# Side-chain changes in a minibinder against an XRE family regulator

An arginine projecting from a helix, within reach of two acidic binder side chains, was the most distinctive residue of the site examined here. It belonged to the target, an XRE family transcriptional regulator from Rhodospirillaceae. The binder was a 65-residue minibinder of two helices joined by a loop. All structures and binding outcomes described here were computed, not measured.

Target sequence: MSDPDLTTIHYVDTHVGQKIRQRRIALNMDQESLARRVGVSFQQIQKYERGTNRVSASRLFDIARALGVEVGFFFRDLENGDPGKNAAVADTMRGLALDTTGEPDPMKHAQSIELARAFWALPDDGMRSTFVSLLNSMSRSED

Starting binder sequence: GEEEKKKIRKHIKEAKKELKYDFKFLEKLIKAGPKAEHTDFYIGLTIENIIIFIELILELEEKLQ

Predicted starting complex, target first:
């Protein structure tokens, strides 16, 4: 399946779709189960979650009930998803990736400095601890 | 009991699968280059999802202890 054309997607529809995905996965519910509860096809749920198919108000109400949340849940943090804020985060991540000529000394490596900046830019100590735990888990599950 | 722990392990496995997808998507977005209008938005959104799924996995793993 090819990726959809990103120029046709409205950022609010993408945000709503990701909130649906987040809550569904938190409930250990697969897309087929959600589709059945809402009365739509499996493919429609996929398109809603990707933001490539707009969700009508009535359909969003049905999805909210199926996921055990209020409709407002899907719009939480929308201002935090502002394109300007995301641009700053994206610039940080691109900075980490663009320095691929790496030096042997990790503390001289540009990626090490940018990683440290990104790490301390995380909102709280809980998220920082979570990220370290993931890195350790991914490196041990390597192979 | 045992069936509940089996469900939690399956839940963790599925969340890790989603997390791997998000990391691969993030890599693809970064390699696509700086199209600030679209890739910036998706990079930020993908990082938010990664954090949420990490927190879910760690919470579920704590329940297995």

In the starting model, the binder's first helix faced that arginine, Arg21, and its neighbour Ile25. The second helix lay against target Thr14, Gln18 and Gln22, while its beginning and the preceding loop met a patch around target Met93 and Arg94. Each variant was made from the running best, initially the starting design, and compared with it.

## The Met93 patch and the Leu134 flank

The first variant combined Asp40Ser and Ile47Asp in the second helix. Asp40 had formed a salt bridge with target Arg94, and Ile47 had rested against target Val89 and Met93. The predicted effect on affinity was detrimental. The binder could not be placed reliably, but removing a charge pair and bringing a carboxylate to a nonpolar surface were both plausible costs.

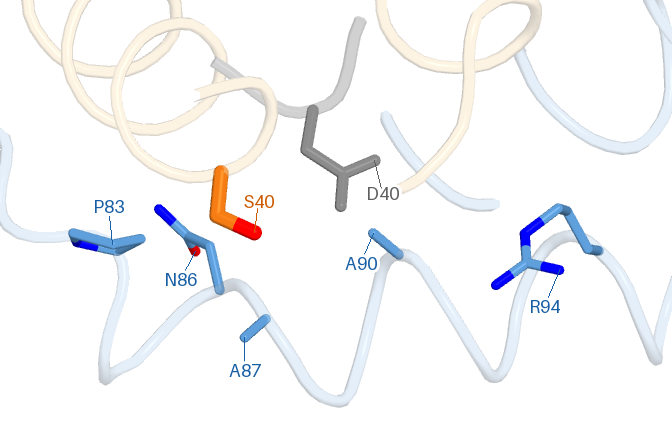
Asp40Ser near target Ala87, Ala90 and Arg94, with the old side chain in gray, the new one in orange and target residues in blue. Dashes in these pictures mark polar contacts in a single prediction; only those that persist from model to model count as bonds in the text.

Thr39Asn and Ile47Leu altered the same stretch, where Thr39 had hydrogen-bonded to target Arg94 and Ile47 had met the nonpolar surface. Adding them was expected to make binding about the same, and neither was kept. Although the binding geometry was uncertain, both mutations preserved side-chain character, which may explain the tolerance.

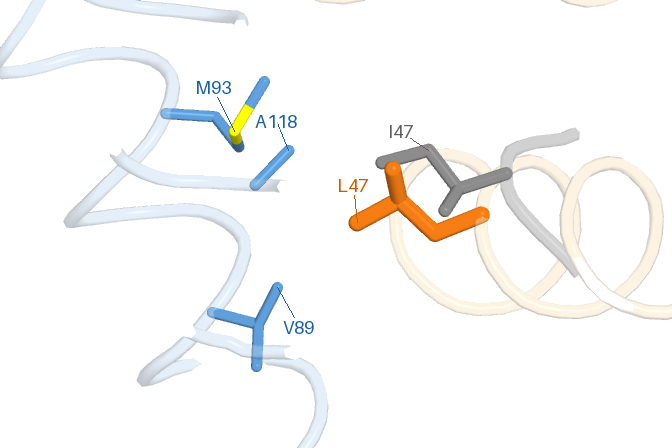
Ile47Leu with target Val89, Met93 and Ala118.

Leu19Lys and Leu58Asp placed a charge on each helix. Leu19 had touched target Leu134, and Leu58 had lain against target Thr130 and Ser133. Weaker binding was computed for the pair. No dependable arrangement emerged; lost nonpolar contact was a possible cause, but could not be assigned to either mutation.

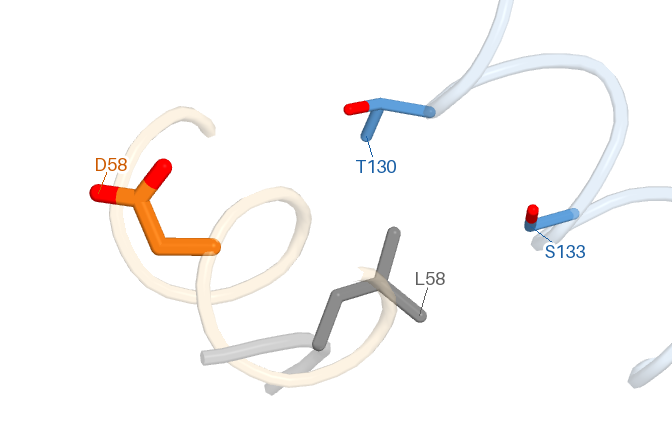
Leu58Asp, superimposed on the earlier design's pose, beside target Thr130 and Ser133.

## Arg21 and the face of the first helix

Lys7Arg, Asp22Ser and Glu48His came together. Lys7 had only grazed target Asn28, Asp22 had paired with target Arg21, and Glu48, on the second helix, had sat near the like charge of target Asp77. For this variant, binding was expected to decrease relative to the running best. Its contacts were unresolved, leaving loss of the Asp22 salt bridge as one candidate explanation.

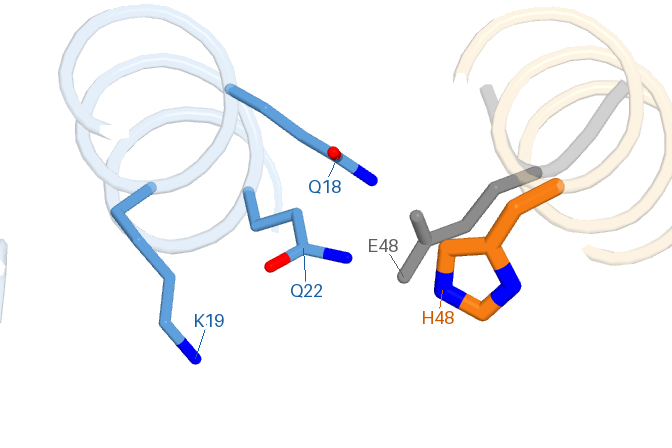
Glu48His with target Gln18, Lys19 and Gln22.

Lys7Arg was then paired with Leu26Ile, at first-helix positions that had brushed target Asn28 and Met93, respectively. What the pair did in the prediction was essentially leave binding as it was, and it was not retained. The binder shifted, bringing Ile26 against target Leu134 and its Tyr21 against target Met1, while Arg7 found no lasting partner. Conservative changes at such marginal contacts apparently mattered little.

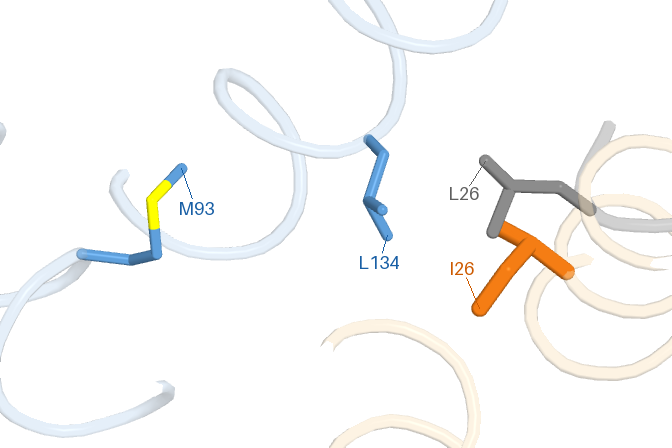
Leu26Ile with target Met93 and Leu134.

Asp22Trp replaced an acidic partner of target Arg21 with a large aromatic ring. Owing to this mutation, the complex was predicted to weaken. The tryptophan could not be located with confidence, but it could not have formed the salt bridge, and its bulk may have added a penalty. As with the serine variant, the result suggested that this position needed its negative charge.

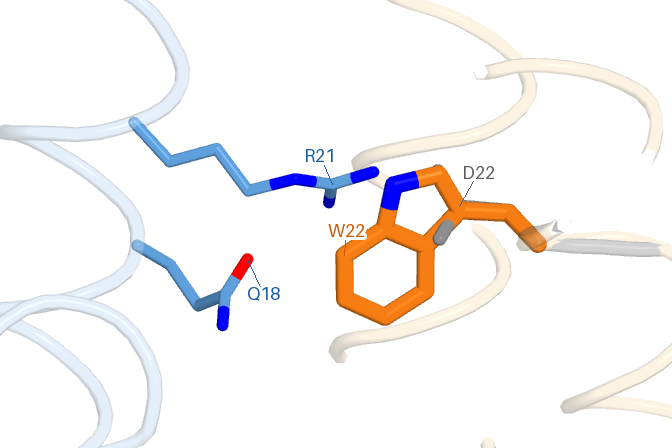
Asp22Trp, overlaid on the earlier design's pose, with target Gln18 and Arg21.

## The loop and the second helix

Pro34Asp changed a loop residue that had leaned on target Arg94. No appreciable effect on affinity was expected, so the starting design remained the running best. Asp34 made only glancing contact with the arginine, and binder Thr39 lost its hydrogen bond to it. Placing opposite charges near each other had not been enough to create a salt bridge.

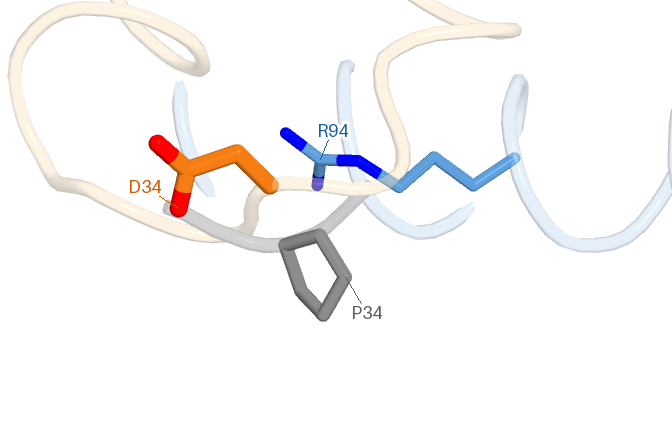
Pro34Asp beside target Arg94.

Leu58Glu, late in the second helix, replaced the leucine that had met target Thr130 and Ser133. Adding it was predicted to make binding tighter, and the variant became the running best. Glu58 itself lay near target Glu114, a like charge that did not explain the gain. However, the binder had moved: its Phe23 and Ile54 left target Leu134, its Lys16 paired with target Asp105, and its Lys16 and Leu19 met target Pro106. The benefit probably came from this rearrangement. The earlier acid at position 58 had been shorter and accompanied by Leu19Lys, either of which might account for the difference.

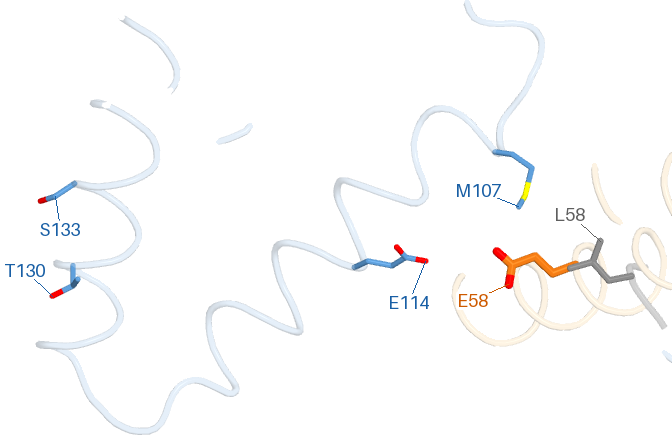
Leu58Glu with target Met107, Glu114, Thr130 and Ser133.

Glu48Leu changed a residue midway along the second helix that, in the new arrangement, had no persistent target contact. Much weaker binding was computed, and the binder lacked a well-defined position. Lost contacts could not explain this, although a hydrocarbon side chain may have been poorly suited to the polar surroundings of target Gln18 and Gln22.

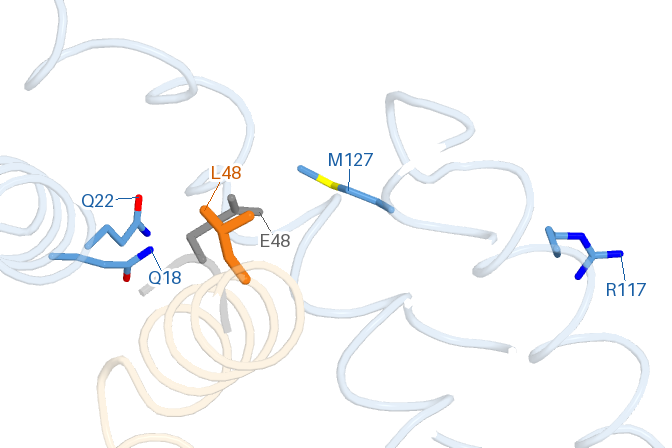
Glu48Leu with target Gln18, Gln22, Arg117 and Met127.

## Salt bridges and the glutamine surface

Glu18Gln, Asp40Glu and Ile57Met spanned both helices. Glu18 had held target Arg21 through a salt bridge and a backbone hydrogen bond, Asp40 had paired with target Arg94, and Ile57 had touched target Met107. With this variant, binding was expected to fall far below that of the running best. No trustworthy geometry was obtained. Neutralising one acid and lengthening another could have disturbed both arginine contacts, though a contribution from Met57 could not be excluded.

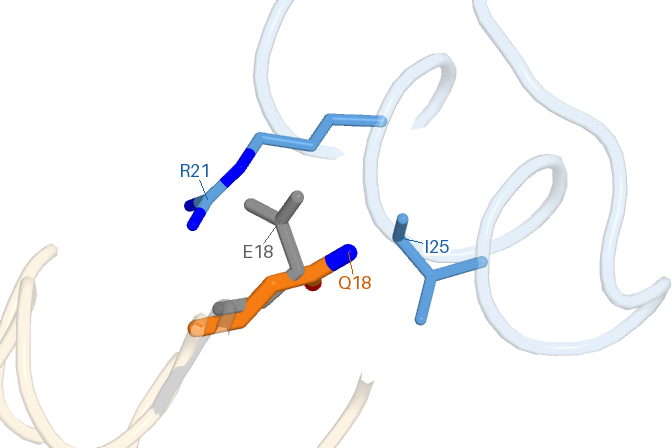
Glu18Gln, placed on the earlier design's pose, with target Arg21 and Ile25.

Another variant carried Glu27Asp, Leu45Phe and Asn49Asp. Glu27 had hydrogen-bonded to target Thr100, Leu45 had fitted against target Thr14 and Gln18, and Asn49 had hydrogen-bonded to target Gln22. What these mutations did was sharply reduce predicted binding. The new contacts were unknown, but each change offered a possible reason: Asp27 had less reach, Phe45 needed more room, and Asp49 could no longer donate a side-chain hydrogen bond.

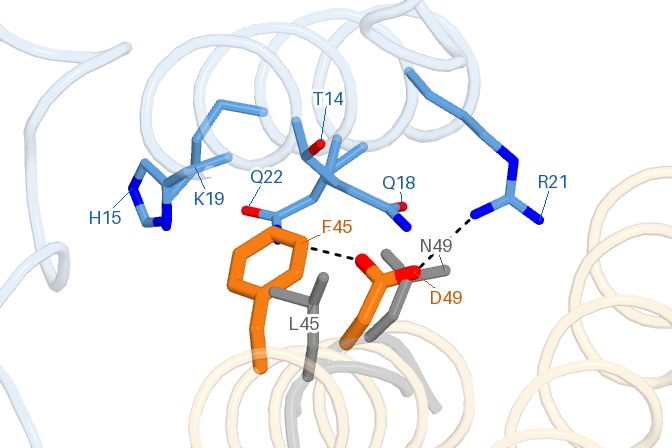
Leu45Phe and Asn49Asp with target Thr14, His15, Gln18 and Gln22.

## Nonpolar contacts around Met93

Ile30Asp altered the end of the first helix, where isoleucine had nestled against target Met93, Arg94 and Leu98. Owing to the mutation, the modelled complex weakened. Asp30 made no stable contact, and binder Leu26 also lost touch with target Leu98, although binder Ile47 gained target Val89. This position seemed to require nonpolar bulk, even with an arginine nearby.

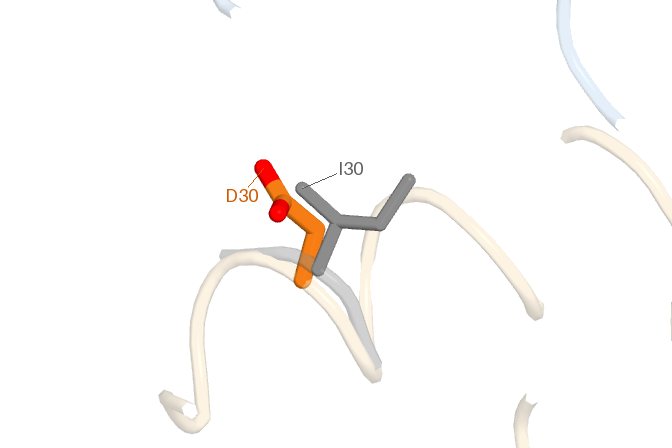
Ile30Asp, with the old binder superimposed on the new pose and no target residue near enough to be drawn.

Phe25Glu, in the first helix, was combined with Ile47Leu. Phe25 had scarcely reached target Leu6, whereas Ile47 had contacted target Met93 and Ile113. The computed effect on affinity was detrimental. Leu47 retained only Met93, Glu25 had no regular partner, and the binder shifted, losing its contacts with target Asp105 and Pro106. Undoing interactions gained with Leu58Glu may have caused the decline, but neither mutation could be singled out.

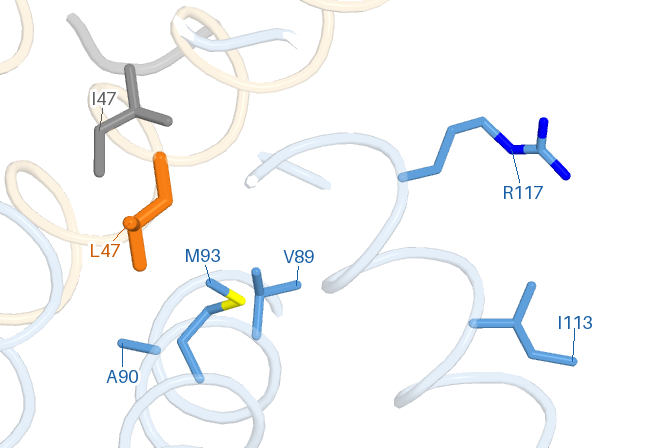
Ile47Leu with target Val89, Met93 and Ile113.

## The Ile25 edge and the surface around Gln22

Glu14Tyr and Ile54Phe introduced an aromatic ring on each helix. Glu14 had lightly touched target Asn28, and Ile54 had rested on target Met107 and Ala110. Adding both was predicted to tighten binding, and they were carried forward. Tyr14 lay against target Ile25, Asn28 and Met29, hydrogen-bonding to Arg24 and the Met29 backbone. Phe54 kept the isoleucine's partners and extended to target Gln111 and Glu114. Broader surface coverage by either ring could have supplied the gain.

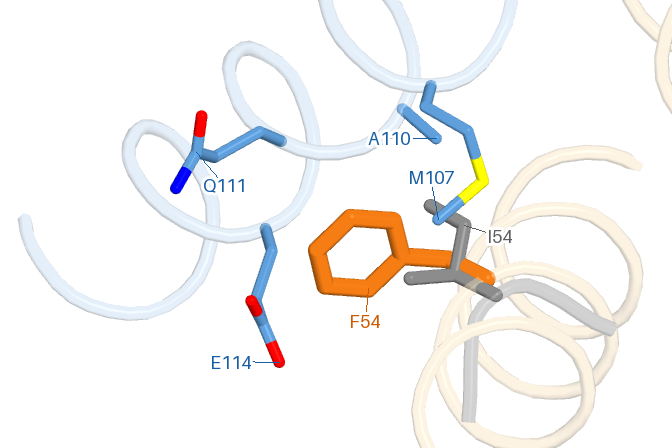
Ile54Phe with target Met107, Ala110, Gln111 and Glu114.

Tyr14Lys, Thr39Asn and Ile52Val followed. Tyr14 had made the contacts just described, Thr39 had by then only skimmed target Arg94, and Ile52 had touched target Gln22. Tighter binding was computed, making this the running best. Lys14 kept contact with target Ile25 and Asn28 without the tyrosine's hydrogen bonds, Val52 still met Gln22, and Asn39 had no consistent partner. Binder Leu45 gained target His15. These contacts did not clearly explain the improvement, but suggested that the tyrosine's hydrogen bonds were dispensable.

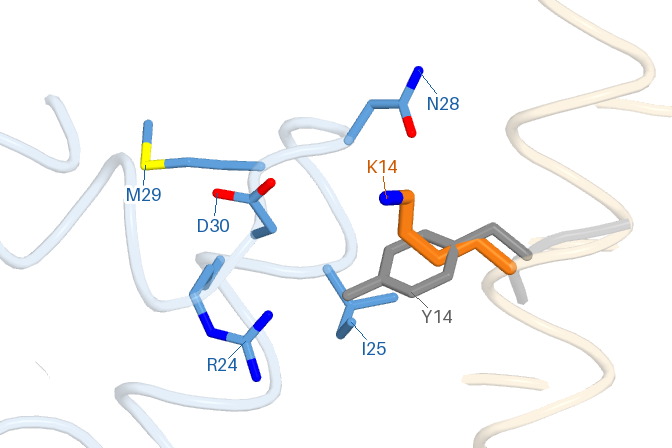
Tyr14Lys with target Arg24, Ile25, Asn28 and Met29.

Phe25Glu was next paired with Glu48Asn. Phe25 had no sustained target contact, and Glu48 again lay near target Asp77. Once both mutations were included, binding was expected to increase relative to the running best, and both were kept. The binder shifted, Asn48 hydrogen-bonded to target Lys19 and Gln22, and Glu25 remained unengaged. Exchanging charge repulsion for hydrogen bonds, which leucine could not have offered, was a likely explanation, although Glu48Asn was never assessed alone.

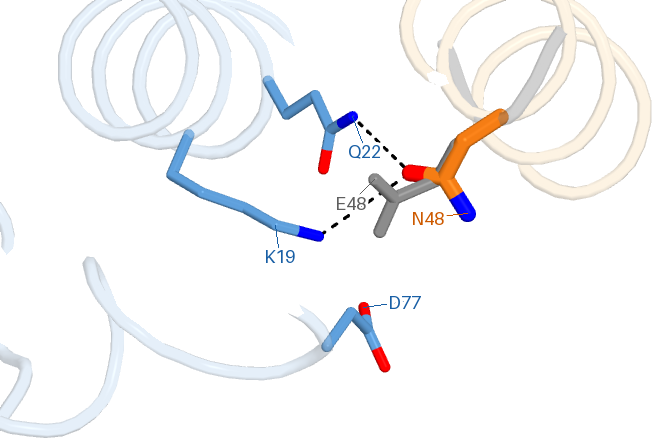
Glu48Asn, with the old binder overlaid on the new pose, beside target Lys19, Gln22 and Asp77.

## The interface as a whole

That variant was the best overall and was predicted to bind far better than the starting design. It carried Glu14Lys, Phe25Glu, Thr39Asn, Glu48Asn, Ile52Val, Ile54Phe and Leu58Glu.

Final binder sequence: GEEEKKKIRKHIKKAKKELKYDFKELEKLIKAGPKAEHNDFYIGLTINNIIVFFELIEELEEKLQ

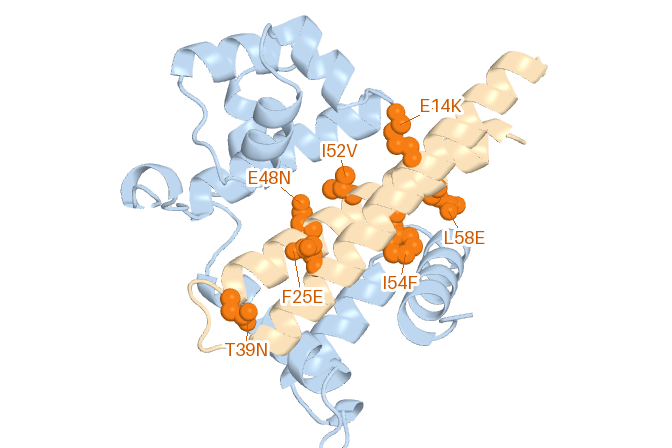
The final complex, with the target in pale blue, the binder in pale orange and side chains that differ from the start as orange spheres.

The predictions favoured acids at binder positions 18 and 22 facing target Arg21, and aspartate at 40 facing target Arg94. They favoured aliphatic side chains at 30, 43 and 47 against the target surface from Val89 to Ala97, and leucine at 45 against target Thr14, His15 and Gln18. Neutral amides at 48 and 49 suited target Gln18, Lys19 and Gln22, while binder Lys14, Phe53 and Leu56 covered target Ile25. Several of these preferences rested on combined mutations or on contacts alone. Binder Phe54 and Glu58 had arrived with predicted gains but had no steady contacts in the final model.

The clearest changes to avoid, each predicted to weaken binding on its own, were tryptophan in place of the acid at 22, aspartate at the nonpolar position 30, and leucine at the polar position 48. Overall, the models favoured a binder that met the target's arginines with well-placed acids, its methionine patch with hydrocarbon and its glutamines with hydrogen-bonding amides.